Biochemist: The target is restriction endonuclease subunit S from Lactobacillus delbrueckii.

Target sequence: WEWVRLGDVTRILMGQAPKGDTVSSNKENGIEFHQGKTFFGPKVIQRSDKYTSQDNKIIDAGTIVMAVRAPVGNVNLCDRKIYIGRGLAGIKPLKSGVNLLYLYNYLLTRKTHFESQATGSTFKAINGKIIENEVVPLPPLA

Starting nanobody: DVQLQESGGGLVQAGGSLRLSCAASGSILDFLSIGWWRQAPGKEREFVARIILGEDTELADSVKGRFTISIDSAENTLALQMNRLKPEDTAVYYCFALGAEAYWGQGTQVTVSS

A model of the two together, with the target as the first chain:
Amino acid sequence: WEWVRLGDVTRILMGQAPKGDTVSSNKENGIEFHQGKTFFGPKVIQRSDKYTSQDNKIIDAGTIVMAVRAPVGNVNLCDRKIYIGRGLAGIKPLKSGVNLLYLYNYLLTRKTHFESQATGSTFKAINGKIIENEVVPLPPLA
Amino acid sequence: DVQLQESGGGLVQAGGSLRLSCAASGSILDFLSIGWWRQAPGKEREFVARIILGEDTELADSVKGRFTISIDSAENTLALQMNRLKPEDTAVYYCFALGAEAYWGQGTQVTVSS
């Protein structure tokens, strides 16, 4: 088994709050927006009640979504295009490098580890560097 | 290495029905999520329906009451039954599966004439 940096086998996108005037509850006005983990399901992210016309923080199907602001480290799978806000990061395996469901199940075990790395005074958070530097054991090919 | 192949598209008058089918090269029951998306000309691809294994089925609000999604495990296919079709349902319909990665089919055209 080989241990690798998460940032070396995935593309990581840190979310960003959209401008307030781009956000509405009308699905005709943009793409489904998730500020944080409110709509996490048992495994797959459920539909939110907000939409944004902003397009700079969109993730696609095949992405793991992680809560990065208190509470930290919860993960869900994303099966569609969504916009992610400041409370979320997207972690998408690079082509043919890492099995998505393997990585998801591994990250489920890492919540306490990410919580221990959270910093801040009022609302603890983790940044992209913490996520990128997470070490992941990769099983042998096949 | 998973392949998805849609079939059953075509031309239908408004109010009519079509049944789409998606065949998978691996077992459909091995996917976490499997479903249907569609793309109308000049629009972004949008969600239609999905089955999350071990969880609830979900349909887009625009198709609730008209479309039904199901798995035929004996045939290893995903189906989308489309009833009371409207011109706004005209799109290319894509089969989608989430497993080791995200997999997409090639799409099948559905055209609903008024």

Structural biologist: Every structure and binding outcome here is predicted by computation, and none is measured.

Biochemist: With each chain numbered sequentially, the first round is A102T. Can I order it without worrying about losing binding?

Structural biologist: No, predicted binding drops sharply. The binder's Ala102, in CDR3, rests against the target's Ala61, and with threonine there is no reliable model of the complex. A branched, partly polar side chain may not fit where a methyl group does. The starting design remains the current lead.

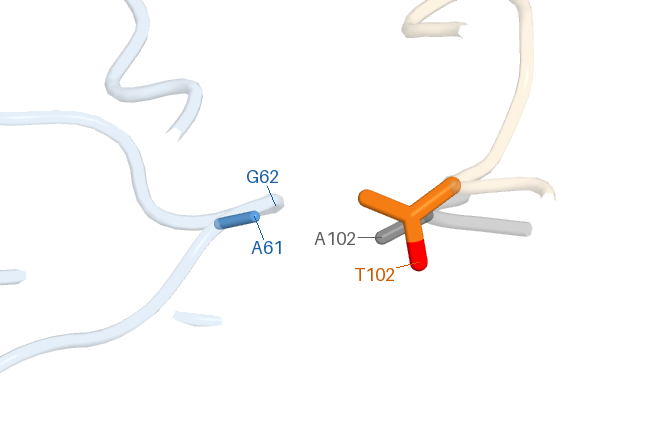
A102T beside target Ala61 and Gly62, with the old side chain gray, the new one orange and target residues blue. Only one of the repeated predictions is pictured each time, with dashes for its possible hydrogen bonds; the text counts only contacts that most of the models share.

Biochemist: Is the interaction likely to be reinforced by R50K?

Structural biologist: Yes, it is predicted to strengthen. In CDR2, Arg50 forms a salt bridge with the target's Asp79 but lies near the target's positive Arg80. Lysine keeps both relationships while losing the packing against Asp79. The binder's Leu32 also leaves target Val44, and its Glu58 loses a salt bridge to target Arg47, so the contacts don't explain the gain. R50K joins the current lead.

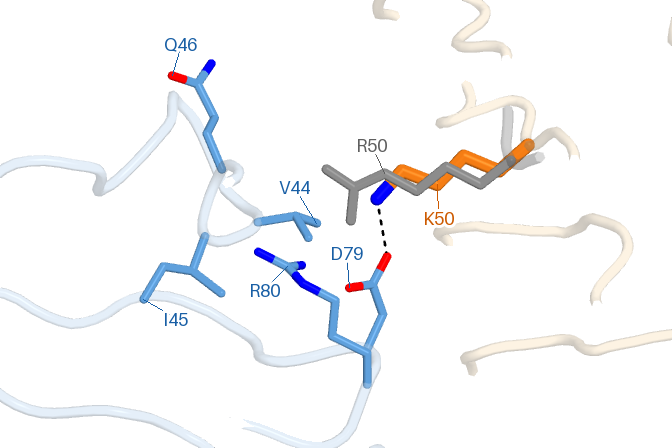
R50K with target Val44, Gln46, Asp79 and Arg80.

Biochemist: True or false: the I52P variant binds less tightly than the current lead.

Structural biologist: True, far less tightly in the prediction. Ile52 in CDR2 makes a hydrophobic contact with the target's Val44, and the proline variant finds no convincing placement. Proline restricts the backbone and lacks an amide hydrogen, so it may distort this stretch. Isoleucine stays.

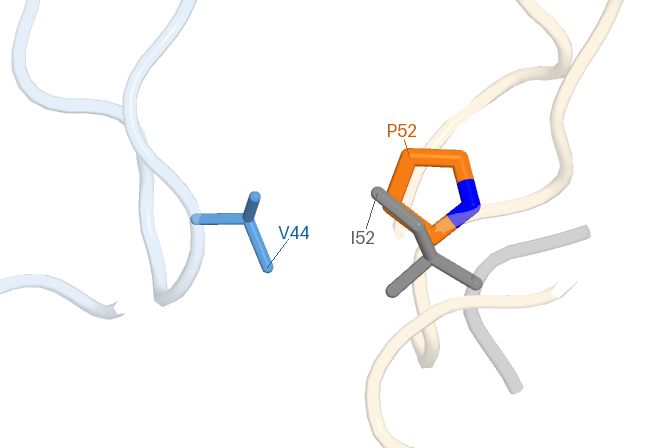
I52P beside target Val44.

Biochemist: What is the expected outcome of F96W+G99P+E101I?

Structural biologist: Much weaker predicted binding, so none is kept. All are in CDR3: Phe96 lies against target Ala61 and Asp79, Gly99 grazes target Leu100 and Leu101, and Glu101 skims target Lys95 and Leu100. The variant has no dependable binding arrangement. A larger ring, a stiffer loop or a lost charge could each be responsible.

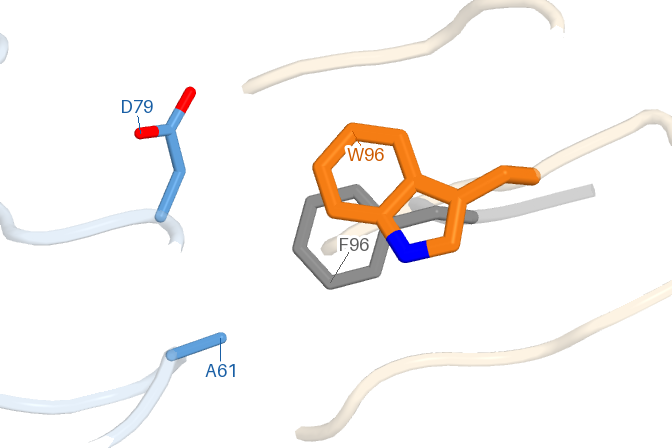
F96W with target Ala61 and Asp79.

Biochemist: Does I52Y+E55Y+G99M show enhanced affinity over the current lead?

Structural biologist: No, computed affinity is greatly diminished, and the set is dropped. In CDR2, Ile52 meets target Val44 and Glu55 meets target Pro42, while CDR3's Gly99 makes only glancing contact. With all three enlarged, the complex becomes uncertain. Crowding is plausible, but no single change can be blamed.

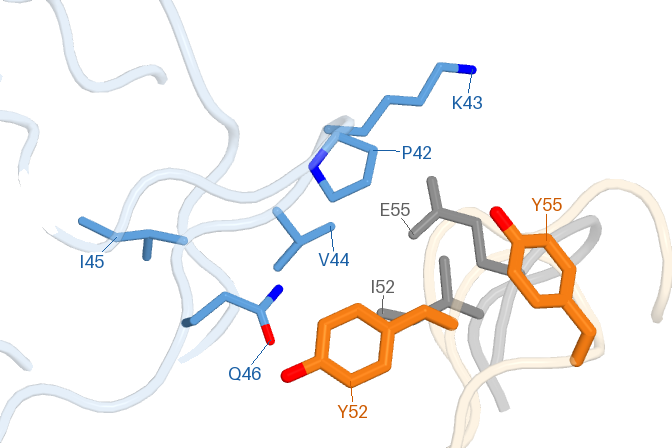
I52Y+E55Y along the target stretch from Pro42 to Gln46.

Biochemist: Could I order A100L without risking binding?

Structural biologist: No, binding is expected to fall steeply. The binder's Ala100, in CDR3, shares a backbone-to-backbone hydrogen bond with the target's Leu100. That needs the main chains close together, which leucine's bulk may prevent, though the variant gives no trustworthy structure to check. Alanine stays.

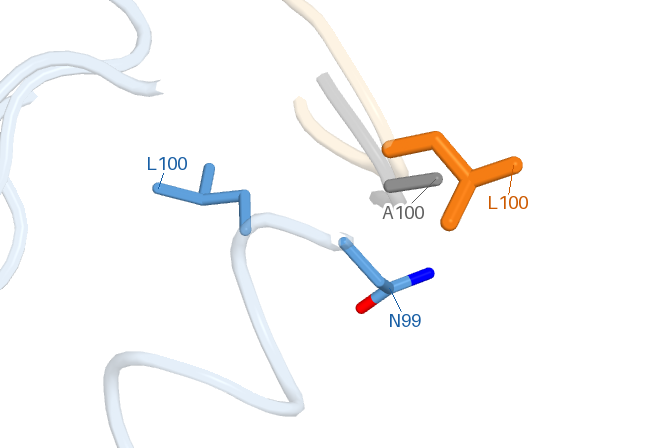
A100L beside target Asn99 and Leu100.

Biochemist: Is I52V+E58D+A102L likely to reinforce the interaction?

Structural biologist: No, it is predicted to undermine it badly. The CDR2 changes shorten Ile52, which touches target Val44, and Glu58, which has no stable partner. The CDR3 change enlarges Ala102 against target Ala61. No clear docking emerges. Given A102T, I suspect the leucine, but this round doesn't isolate it. The current lead stands.

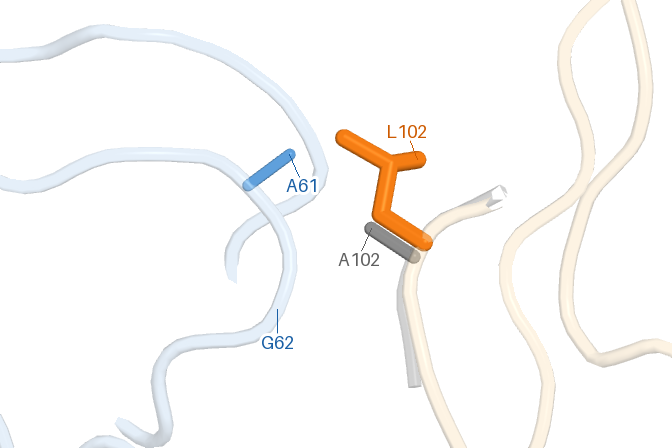
A102L with target Ala61 and Gly62.

Biochemist: True or false: E55R loosens binding relative to the current lead.

Structural biologist: True, modelled binding is far weaker. The binder's Glu55 sits against the target's Pro42, and with arginine the nanobody has no well-defined position. A positive charge may be unwelcome near the target's Lys43, or the longer side chain may fit poorly. Glutamate is retained.

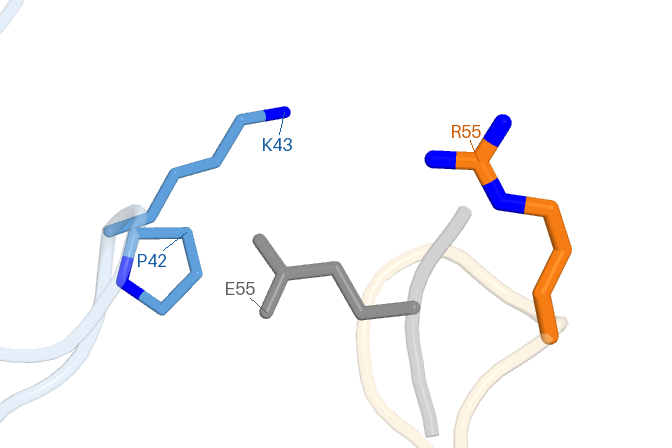
E55R near target Pro42 and Lys43, with the variant laid onto the earlier design's pose.

Biochemist: What should I expect from A102I?

Structural biologist: Greatly diminished binding is predicted, so alanine stays. Its contact with the target's Ala61 gives way to an unresolved complex. Since polar threonine and nonpolar isoleucine both fare badly, size or branching looks like the problem.

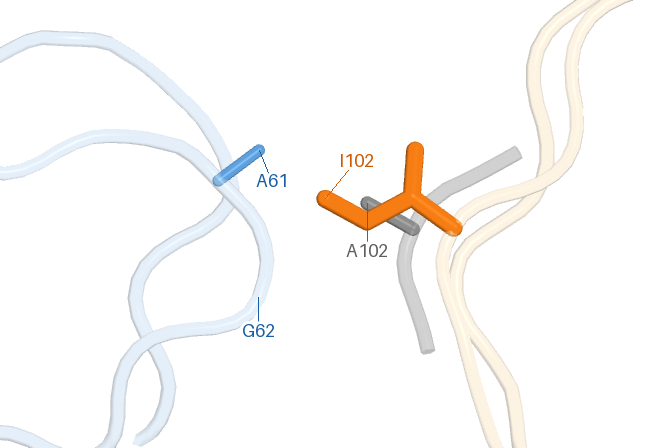
A102I beside target Ala61 and Gly62.

Biochemist: Does L98Y enhance affinity?

Structural biologist: No, predicted affinity is much lower, and the change is discarded. Leu98 in CDR3 nestles against the target's Leu100, pairing two aliphatic side chains. Tyrosine yields no credible complex, perhaps because its rigid ring and hydroxyl don't suit that space.

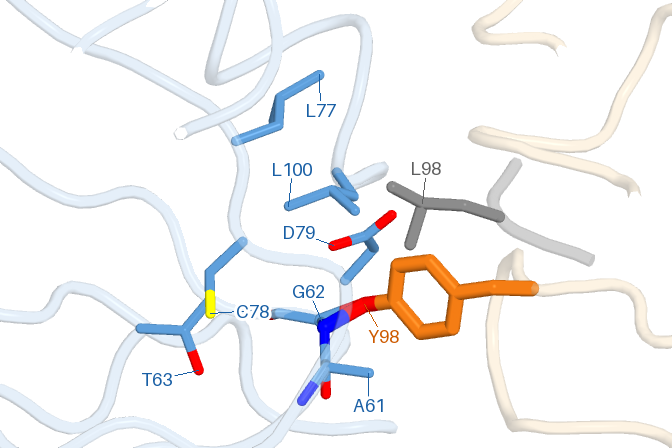
L98Y among target Ala61, Leu77, Asp79 and Leu100.

Biochemist: Can I order L98H and count on keeping binding?

Structural biologist: No, expect a large drop. Histidine replaces the same hydrophobic contact with target Leu100, and the binding mode again becomes uncertain. Both substitutes are flat rings with polar atoms, which suggests this spot prefers leucine's shape and greasiness. Leucine remains.

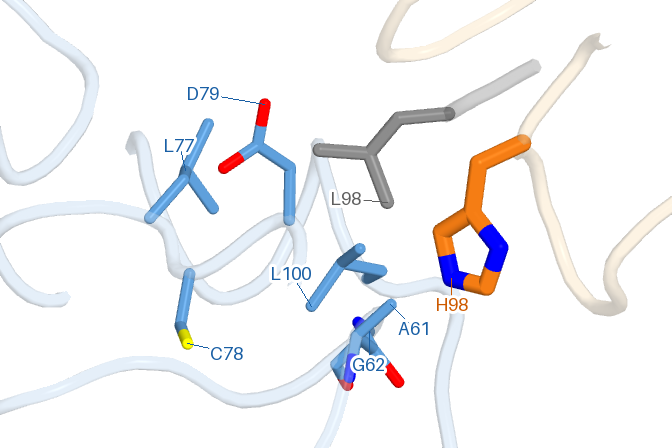
L98H among target Ala61, Leu77, Asp79 and Leu100.

Biochemist: Is the interaction likely to be strengthened by I52V+E58D+A100G?

Structural biologist: Yes, the prediction is stronger binding. The binder's Val52 keeps the contact with target Val44, and its Asp58 forms a salt bridge to target Arg47 that Glu58 had lost. Its Gly100 preserves the backbone hydrogen bond to target Leu100, and its Leu32 returns to target Val44. The credit can't be divided, and all three changes enter the current lead. Two also appeared with A102L, which adds to the suspicion about that leucine.

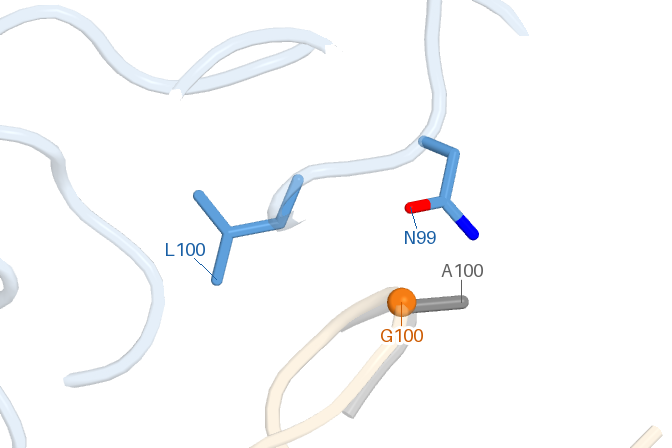
A100G beside target Asn99 and Leu100.

Biochemist: True or false: E55F binds less tightly than this current lead.

Structural biologist: True, by a wide predicted margin. The binder's Glu55 leans on target Pro42, whereas phenylalanine finds no lasting partner, and the binder's Leu32 slips off target Val44. The binder's Ser33 gains a hydrogen bond and packing with target Asp79, and its Asp61 a salt bridge to target Lys27, but these apparently don't compensate. Glutamate stays.

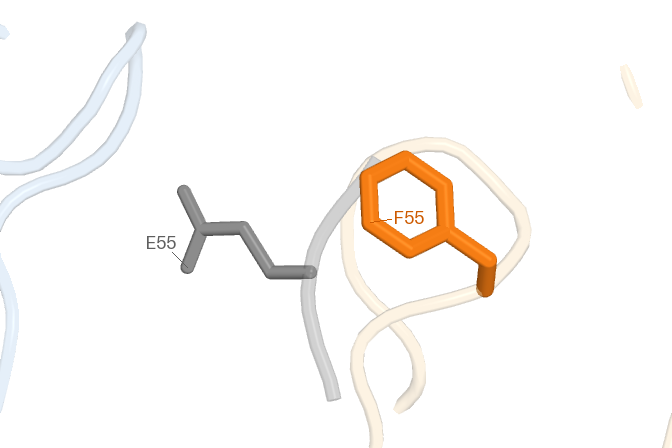
E55F with the old binder laid onto the new pose and no target residue close enough to draw.

Biochemist: What is the expected binding outcome of G99Q?

Structural biologist: Much poorer computed binding, so glycine is kept. Gly99 only brushes the target's Leu100 and Leu101, and glutamine holds on to nothing. Its CDR3 neighbors suffer: Leu98 and Gly100 lose their contacts with target Leu100, and Ala102 leaves target Ala61, although the binder's Ser33 and Lys50 gain contacts with target Asp79. Glycine may permit a loop shape that those neighbors need.

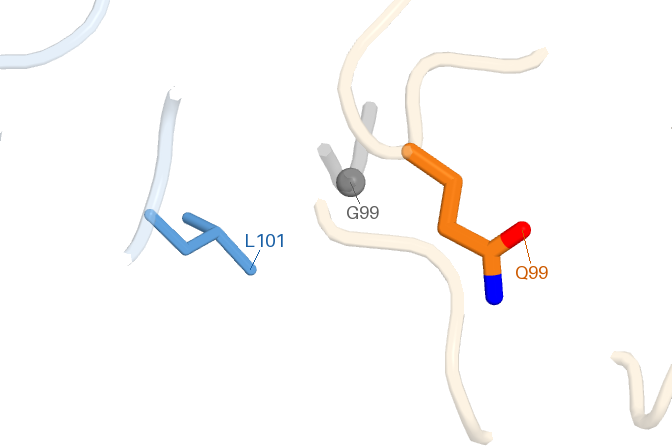
G99Q near target Leu101.

Biochemist: Does G99S show higher affinity than the current lead?

Structural biologist: No, modelled affinity is far lower. Serine keeps glycine's faint contacts, yet the binder's Gly100 loses its backbone hydrogen bond and its Ala102 again leaves target Ala61. The binder's Ser33 and Lys50 gain contacts with target Asp79, while its Lys64 nears the like-charged target Arg47. Even a small side chain seems to disturb the loop, so Gly99 remains.

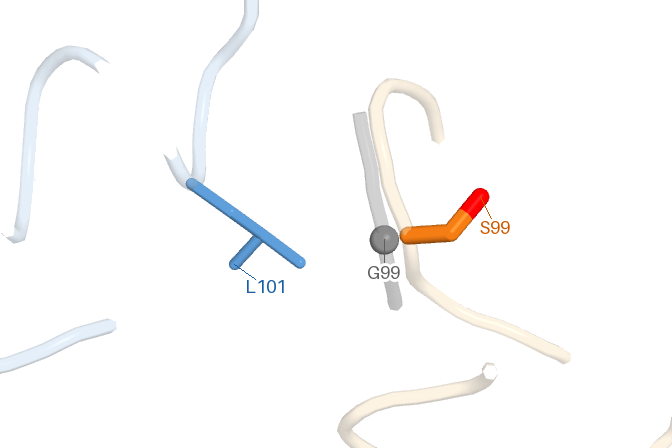
G99S near target Leu101.

Biochemist: Can I order L32P without fear of losing binding?

Structural biologist: Yes, predicted binding improves greatly. In CDR1, Leu32 touches the target's Lys43, Val44, Leu77 and Leu101, and proline retains only the leucines. However, the binder's Ser33 now hydrogen-bonds to and presses against target Asp79, and its Glu55 hydrogen-bonds to target Gln46. Proline may hold CDR1 in a favorable shape while still offering a nonpolar surface. L32P joins the current lead.

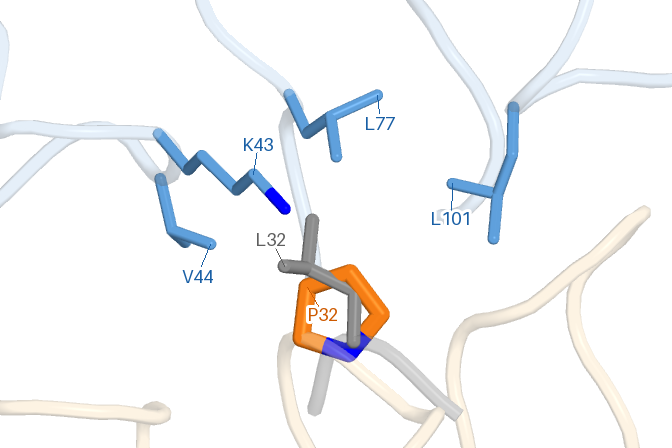
L32P with target Lys43, Val44, Leu77 and Leu101.

Biochemist: Is S33N likely to reinforce the interaction?

Structural biologist: No, it is predicted to weaken it severely. Asparagine at this CDR1 position keeps serine's hydrogen bond and packing with target Asp79. But the binder's Pro32 loses target Leu77, its Asp61 loses a salt bridge to target Lys27, and its Glu55 trades the bond to target Gln46 for contact with target Pro42. The larger side chain may shift the whole binder. Serine stays.

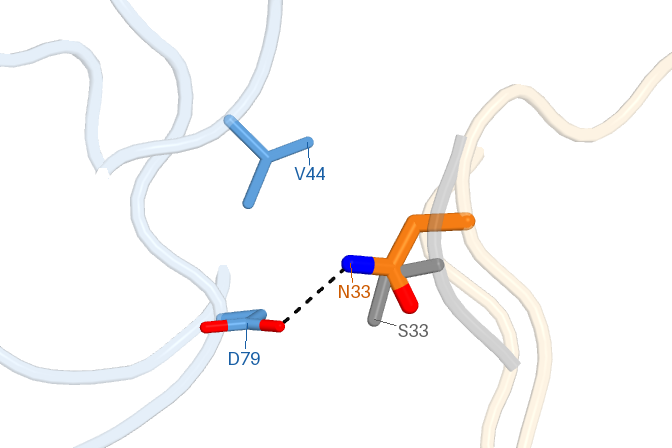
S33N with target Val44 and Asp79.

Biochemist: True or false: E55S+L98Y+G100D binds less tightly than the current lead.

Structural biologist: True, predicted binding is far weaker, and the set is rejected. Beforehand, the binder's Glu55 bonds to target Gln46, its Leu98 sits against target Leu77, Asp79 and Leu100, and its Gly100 bonds to the target's backbone. Afterward, no reliable complex remains. L98Y was harmful alone, but the other changes may contribute.

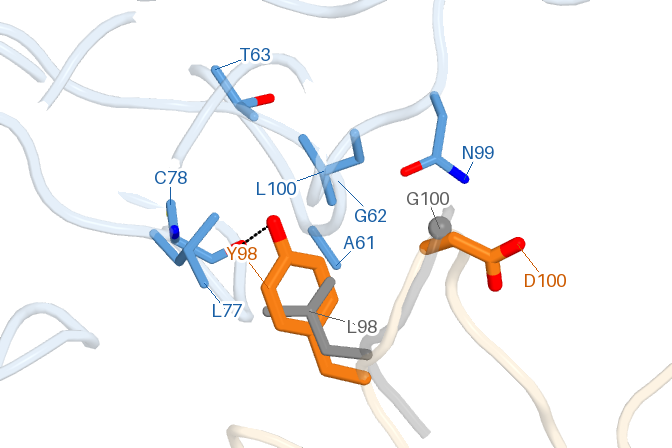
L98Y+G100D with target Ala61, Leu77, Asn99 and Leu100.

Biochemist: Which design comes out best overall?

Structural biologist: The one carrying L32P+R50K+I52V+E58D+A100G. It is predicted to bind far better than the start, with a confidently modelled interface.

Its sequence: DVQLQESGGGLVQAGGSLRLSCAASGSILDFPSIGWWRQAPGKEREFVAKIVLGEDTDLADSVKGRFTISIDSAENTLALQMNRLKPEDTAVYYCFALGGEAYWGQGTQVTVSS

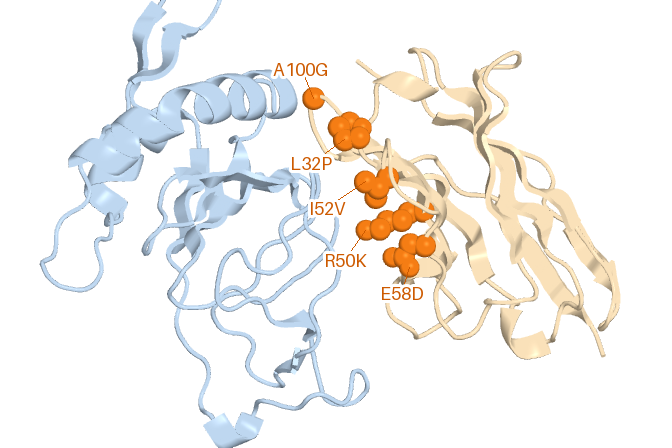
The whole final complex, with the target pale blue, the binder pale orange and side chains that differ from the start as orange spheres.

Biochemist: So what does this target want from a binder?

Structural biologist: The predictions favor compact nonpolar side chains on its hydrophobic patches: Pro32 against target Leu77 and Leu101, Val52 against target Val44, Leu98 against target Leu77 and Leu100, and Ala102 against target Ala61. The binder's aromatic Phe96 covers target Ala61 and Asp79, and its framework Trp37 meets target Arg80.

They also favor matched polar partners. The target's Asp79 takes a hydrogen bond from the binder's small Ser33 and a salt bridge from its Lys50. The binder's acidic Glu55, Asp58 and Asp61 pair with the target's Gln46, Arg47 and Lys27, respectively. In CDR3, glycine at 99 and glycine or alanine at 100 appear to support the backbone hydrogen bond to target Leu100.

On the binder, the predictions disfavor added bulk at 33, 99, 100 and 102, polar rings at 98, and arginine or an aromatic at 55. Proline depends on its setting: it is favored at 32 and best avoided at 52.